The target is the tail assembly chaperone of Gemmobacter caeni, or possibly one domain of it.

Target sequence: MRKISDLPFVKTNGKELHIWAPEVTGDYQKDCATGNAYAADLVKFMEETGNPTVFAHIVKAMPAKTGAVEIGFLTAIAMKAVGLRYPAA

Starting antibody Fv, numbered sequentially along each chain: VH: EVQLVESGGGLVKPGGSLKLSCTASGFTFSKFNMSWVRQTPEKRLEWVAFIRRRGEYKYYPDTVKGRFTISRDNAENTLYLQMSSLKSEDTAIYYCARMLQSYFDYWGLGTTLTVSS VL: DIQMTQSPSSLSASLGGRVTITCKASQDVLDDVAWYQHKPGKGPRLLIHYSSTLAPGIPSRFSGSGSGRDYSFSISNLEPEDVATYYCLQTLEEYSFGAGTKLELK

Every structure and outcome here comes from computational prediction, and real binding may differ.

What happens with heavy R52S+Y57V? Result: the pair is predicted to be neutral. In CDR-H2, Arg52 gives up its hydrogen bond to the backbone of target Glu47, and the small Val57 only grazes target Glu47 and Glu48, where tyrosine rested. Heavy Tyr59 loses contacts too, so this patch seems forgiving.

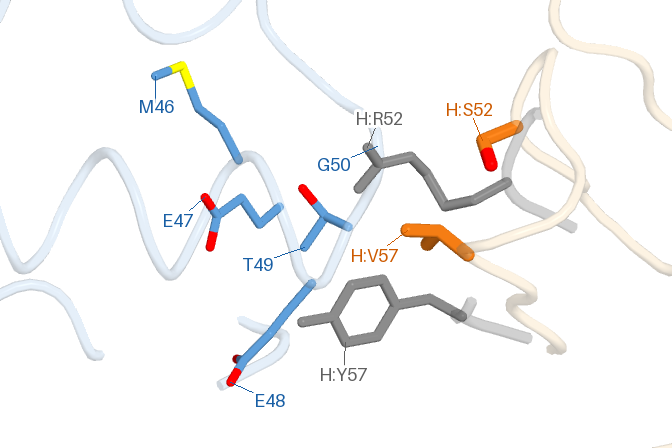
Heavy R52S and Y57V beside target Met46 to Gly50, with old side chains gray, new ones orange and target residues blue. Only one of the repeated predictions is pictured each time, with dashes for its possible hydrogen bonds; the text counts only contacts that most of the models share.

How does heavy Y57M+S102T with light D28E fare? Result: no real change in binding is expected. Heavy Met57 still touches target Glu48, and heavy Thr102 settles against target Asn51. Light Glu28 shifts from target Leu17 to Glu16 but keeps the hydrogen bond to target Lys15, which involves only backbone atoms.

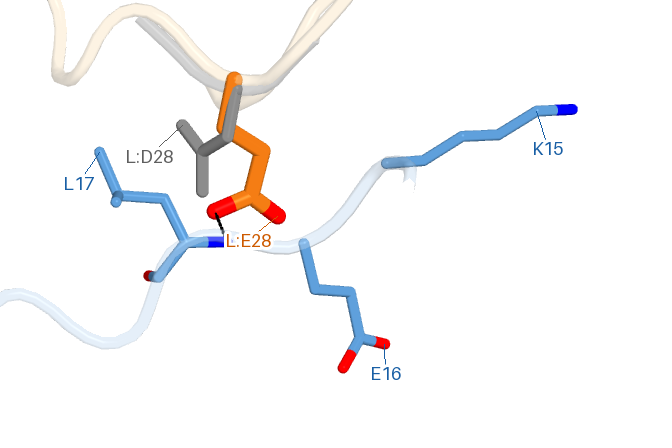
Light D28E with target Lys15, Glu16 and Leu17.

What about light L30K+E94G? Result: this variant is expected to be a much weaker binder, and it cannot be placed reliably on the target. Leu30 in CDR-L1 lay against target Leu17, Ile19 and His57, and Glu94 in CDR-L3 against target Met1. Lysine may suit that largely hydrophobic patch poorly, or glycine may loosen its loop.

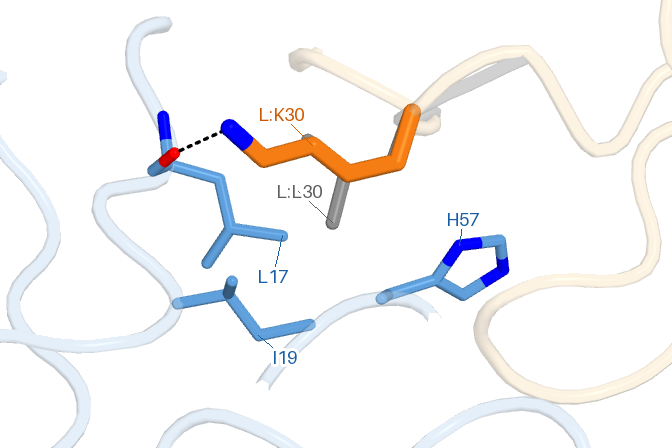
Light L30K with target Leu17, Ile19 and His57.

Does heavy Y59I with light D31E make a difference? Result: it is level with the running best by the score. Heavy Ile59 retains only the contact with target Thr49, and light Glu31 loses the salt bridge to target Lys60. Heavy Tyr57 takes over the hydrogen bond to the backbone of target Glu48, perhaps compensating.

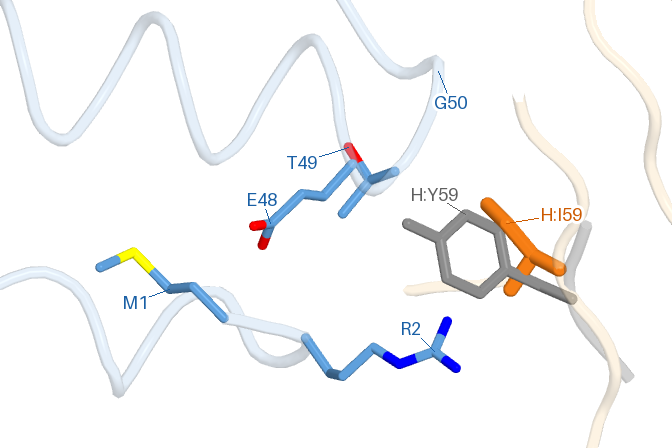
Heavy Y59I with target Met1, Arg2 and Glu48 to Gly50.

What does light S51A+E93D do? Result: it is predicted to bind more tightly and becomes the running best. Position 51 has no lasting target contact either way. Like the longer glutamate, Asp93 sits against target Lys3 and Ile4 and hydrogen-bonds to the Ile4 backbone. The contacts do not explain the gain.

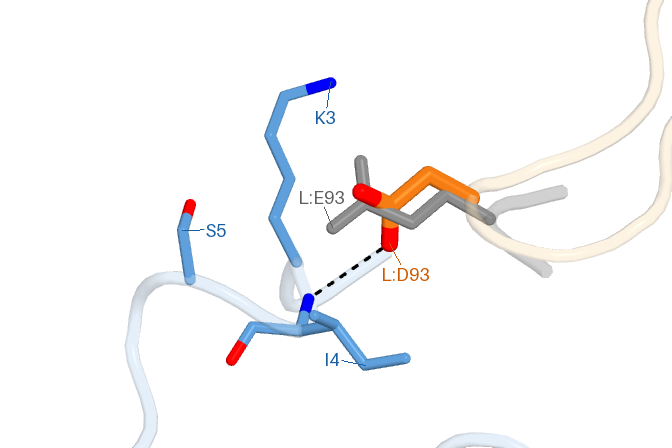
Light E93D with target Lys3, Ile4 and Ser5.

With those mutations in place, what comes of light D32A+Y50E? Result: the pair is predicted to be neutral and is not kept. Ala32 cannot make aspartate's hydrogen bond to target His57, but Glu50 in CDR-L2 forms one where tyrosine simply leaned on the histidine. One carboxylate apparently stands in for another.

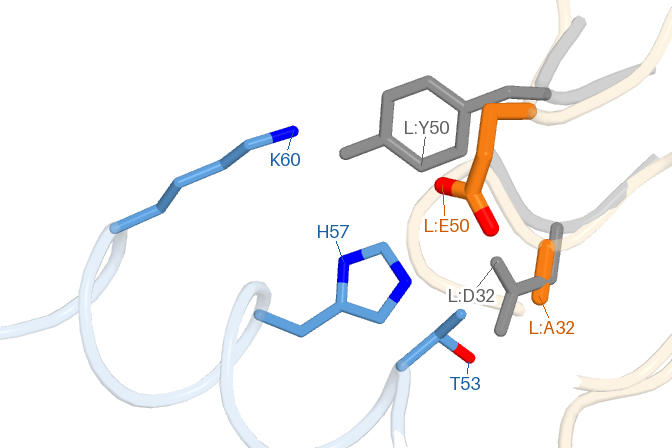
Light D32A and Y50E with target Thr53, His57 and Lys60.

How does light L92F+E94V+Y95R compare? Result: it is far inferior by the score, with no dependable model of the complex. Leu92 touched target Ile4, Glu94 touched target Met1, and Tyr95 only brushed Met1. Three simultaneous mutations may reshape CDR-L3, but none can be singled out.

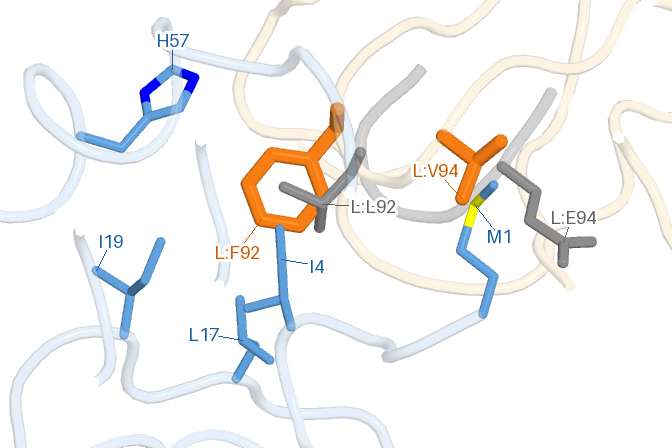
Light L92F and E94V with target Met1, Ile4, Leu17, Ile19 and His57.

And heavy F50M+Q101N with light L92F? Result: this variant is predicted to bind much more weakly, and its placement is uncertain. It removes the heavy Phe50 ring from target Met1, shortens heavy Gln101 near target Pro52, and enlarges the light residue facing target Ile4. L92F has now featured in two setbacks, though never alone.

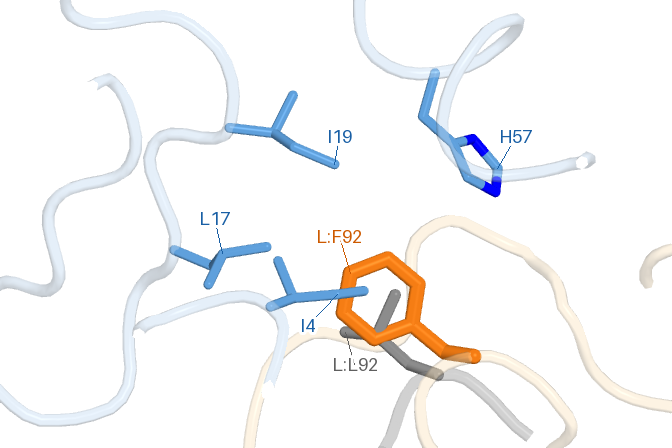
Light L92F with target Ile4, Leu17, Ile19 and His57.

What follows from light Q27D+D32S+D93W? Result: the combination is predicted to be strongly deleterious and yields no trustworthy complex. Gln27 lay against target Lys15, Asp32 hydrogen-bonded to target His57, and Asp93 to the backbone of target Ile4. Tryptophan may be too bulky there, and no new carboxylate is supplied at light position 50.

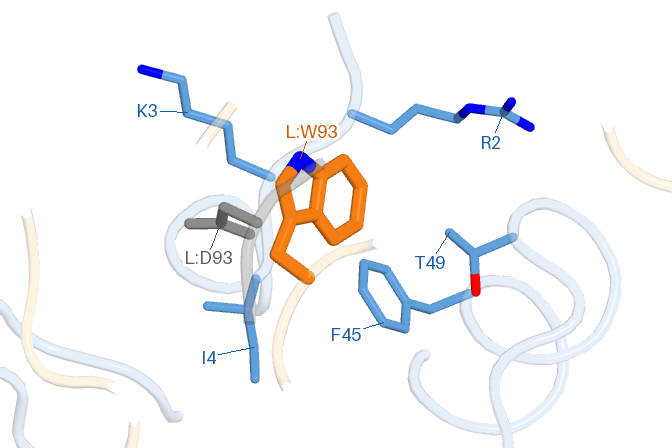
Light D93W with target Arg2, Lys3, Ile4, Phe45 and Thr49.

What is the effect of heavy F50G+R52G with light L92V? Result: it is expected to be a weaker binder. The glycines give up heavy-chain contacts with target Met1, Glu47 and Gly50 and may make CDR-H2 floppier. Light Val92 gains a backbone hydrogen bond to target Asn51 but no longer reaches target Ile4.

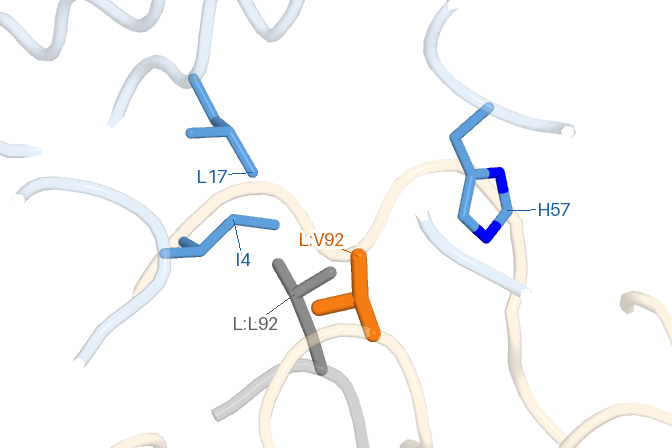
Light L92V with target Ile4, Leu17 and His57.

Where does light D32M+D93Y land? Result: it is far inferior to the running best by the score, with no reliable binding arrangement. The aspartates that hydrogen-bonded to target His57 and Ile4 again go together, this time for larger, uncharged residues. Either loss could be responsible.

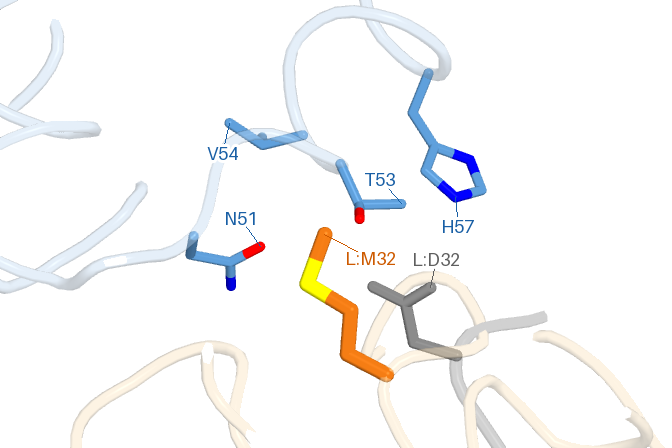
Light D32M with target Asn51, Thr53, Val54 and His57.

What about heavy Y57N+Y59R with light D93Y? Result: a much weaker binder is expected, and the model of the complex is again uncertain. The heavy tyrosines covered target Met1, Glu47 and Glu48, but both have been replaced before without penalty. That points tentatively to the aromatic ring at light position 93.

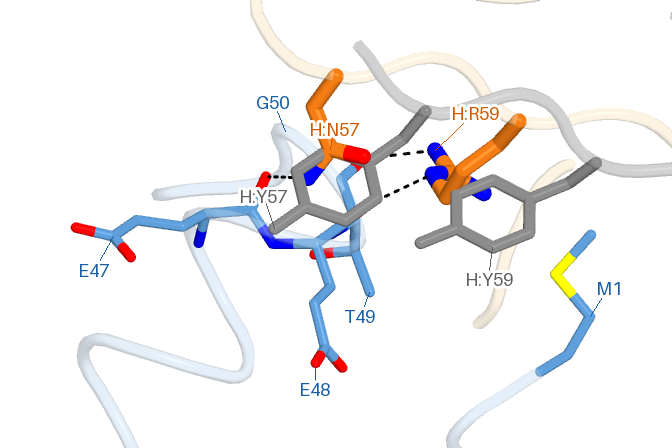
Heavy Y57N and Y59R with target Met1 and Glu47 to Gly50.

How does heavy F50T+R52Q with light L30I perform? Result: it is predicted to be deleterious. Light Ile30 preserves leucine's contacts with target Leu17, Ile19 and His57, whereas heavy Thr50 and Gln52 make no steady contact. The cost probably lies in CDR-H2, where position 50 has again lost its ring.

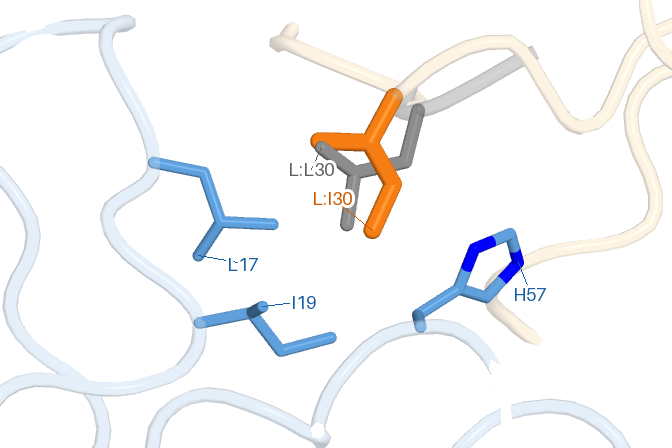
Light L30I with target Leu17, Ile19 and His57.

What happens with heavy F50Y+R52Q and light Y95R? Result: this variant is superior by the score and becomes the running best. Heavy Tyr50 keeps a ring and adds a hydroxyl, trading target Met1 for contact with Thr49 and Gly50 and hydrogen bonds to the Glu47 and Gly50 backbone. Light Arg95 bonds to the backbone of target Thr49 and Gly50. Target Glu47 also gains a hydrogen bond from heavy Gln52 and a salt bridge from heavy Arg53. Exposed backbone carbonyls at a helix end suit such donors, which may explain the gain, though no mutation is isolated.

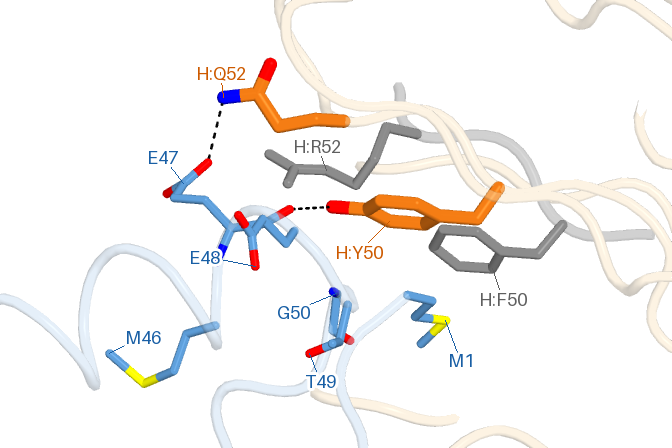
Heavy F50Y and R52Q with target Met1 and Met46 to Gly50.

On this background, what does light L30R+L92F+E94V do? Result: it is predicted to bind more tightly, and all three mutations carry forward. Arg30 leaves target Ile19 but hydrogen-bonds to the backbone of target Leu17, in a strand. Phe92 keeps target Ile4 and exchanges Leu17 for Ile19 and His57, perhaps covering what Leu30 vacated. Val94 rests on target Met1, replacing a salt bridge that Glu94 had formed with target Lys3. Phe92, Val94 and Arg95 fared badly together earlier, so their value evidently depends on the surrounding residues.

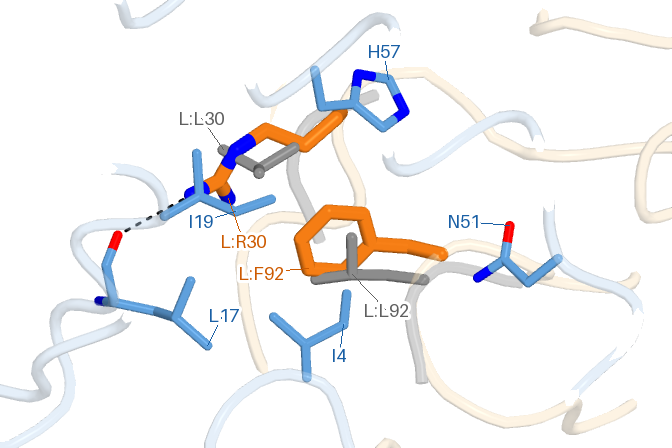
Light L30R and L92F with target Ile4, Leu17, Ile19, Asn51 and His57.

What comes of heavy Q52K+Q101F? Result: the pair is predicted to be strongly deleterious. Lys52 touches target Glu47 but loses glutamine's hydrogen bond, despite the complementary charge. Phe101 presses against target Pro52, which glutamine only skimmed. Heavy Tyr50 loses its hydrogen bonds to the target backbone, suggesting that one or both mutations disturb that network.

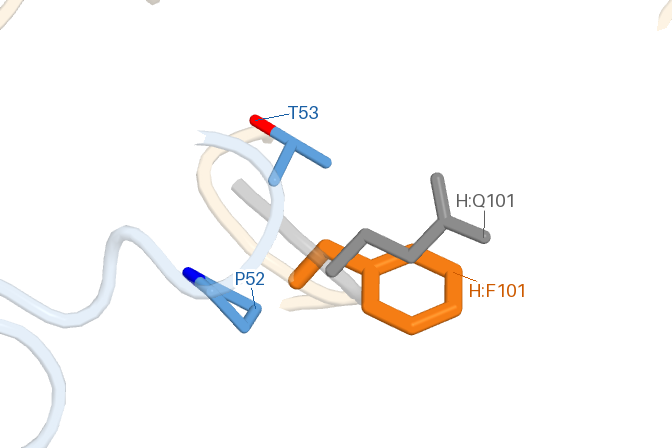
Heavy Q101F with target Pro52 and Thr53.

The best design overall carries heavy F50Y+R52Q and light L30R+S51A+L92F+E93D+E94V+Y95R. It is expected to be a much stronger binder than the start, and its interface is modelled with confidence.

Final sequence: VH: EVQLVESGGGLVKPGGSLKLSCTASGFTFSKFNMSWVRQTPEKRLEWVAYIQRRGEYKYYPDTVKGRFTISRDNAENTLYLQMSSLKSEDTAIYYCARMLQSYFDYWGLGTTLTVSS VL: DIQMTQSPSSLSASLGGRVTITCKASQDVRDDVAWYQHKPGKGPRLLIHYASTLAPGIPSRFSGSGSGRDYSFSISNLEPEDVATYYCLQTFDVRSFGAGTKLELK

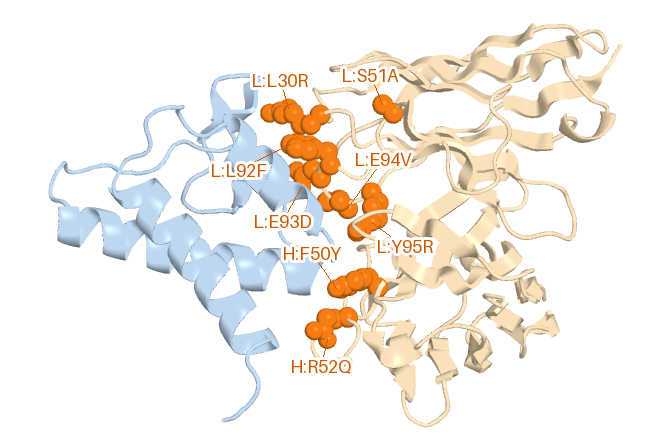
The final complex, with the target pale blue, the binder pale orange and side chains that differ from the start as orange spheres.

The predictions favor hydrogen-bond donors around target Glu47 to Gly50: tyrosine at heavy 50, glutamine at heavy 52 and arginine at light 95, with heavy Arg53 supplying a salt bridge. They favor hydrophobic cover from light Phe92 over target Ile4, Ile19 and His57, and from light Val94 over target Met1, in company with light Arg30 reaching the target Leu17 backbone. A small acidic residue suits light 93, beside target Lys3 and Ile4, and target His57 appears to want a carboxylate partner such as light Asp32. Heavy 57 and 59 seem more tolerant.

The predictions disfavor variants with an aromatic at light 93, no ring at heavy 50, or heavy Lys52 together with Phe101. All of these preferences come from combined mutations, so each is best judged alongside its neighbors.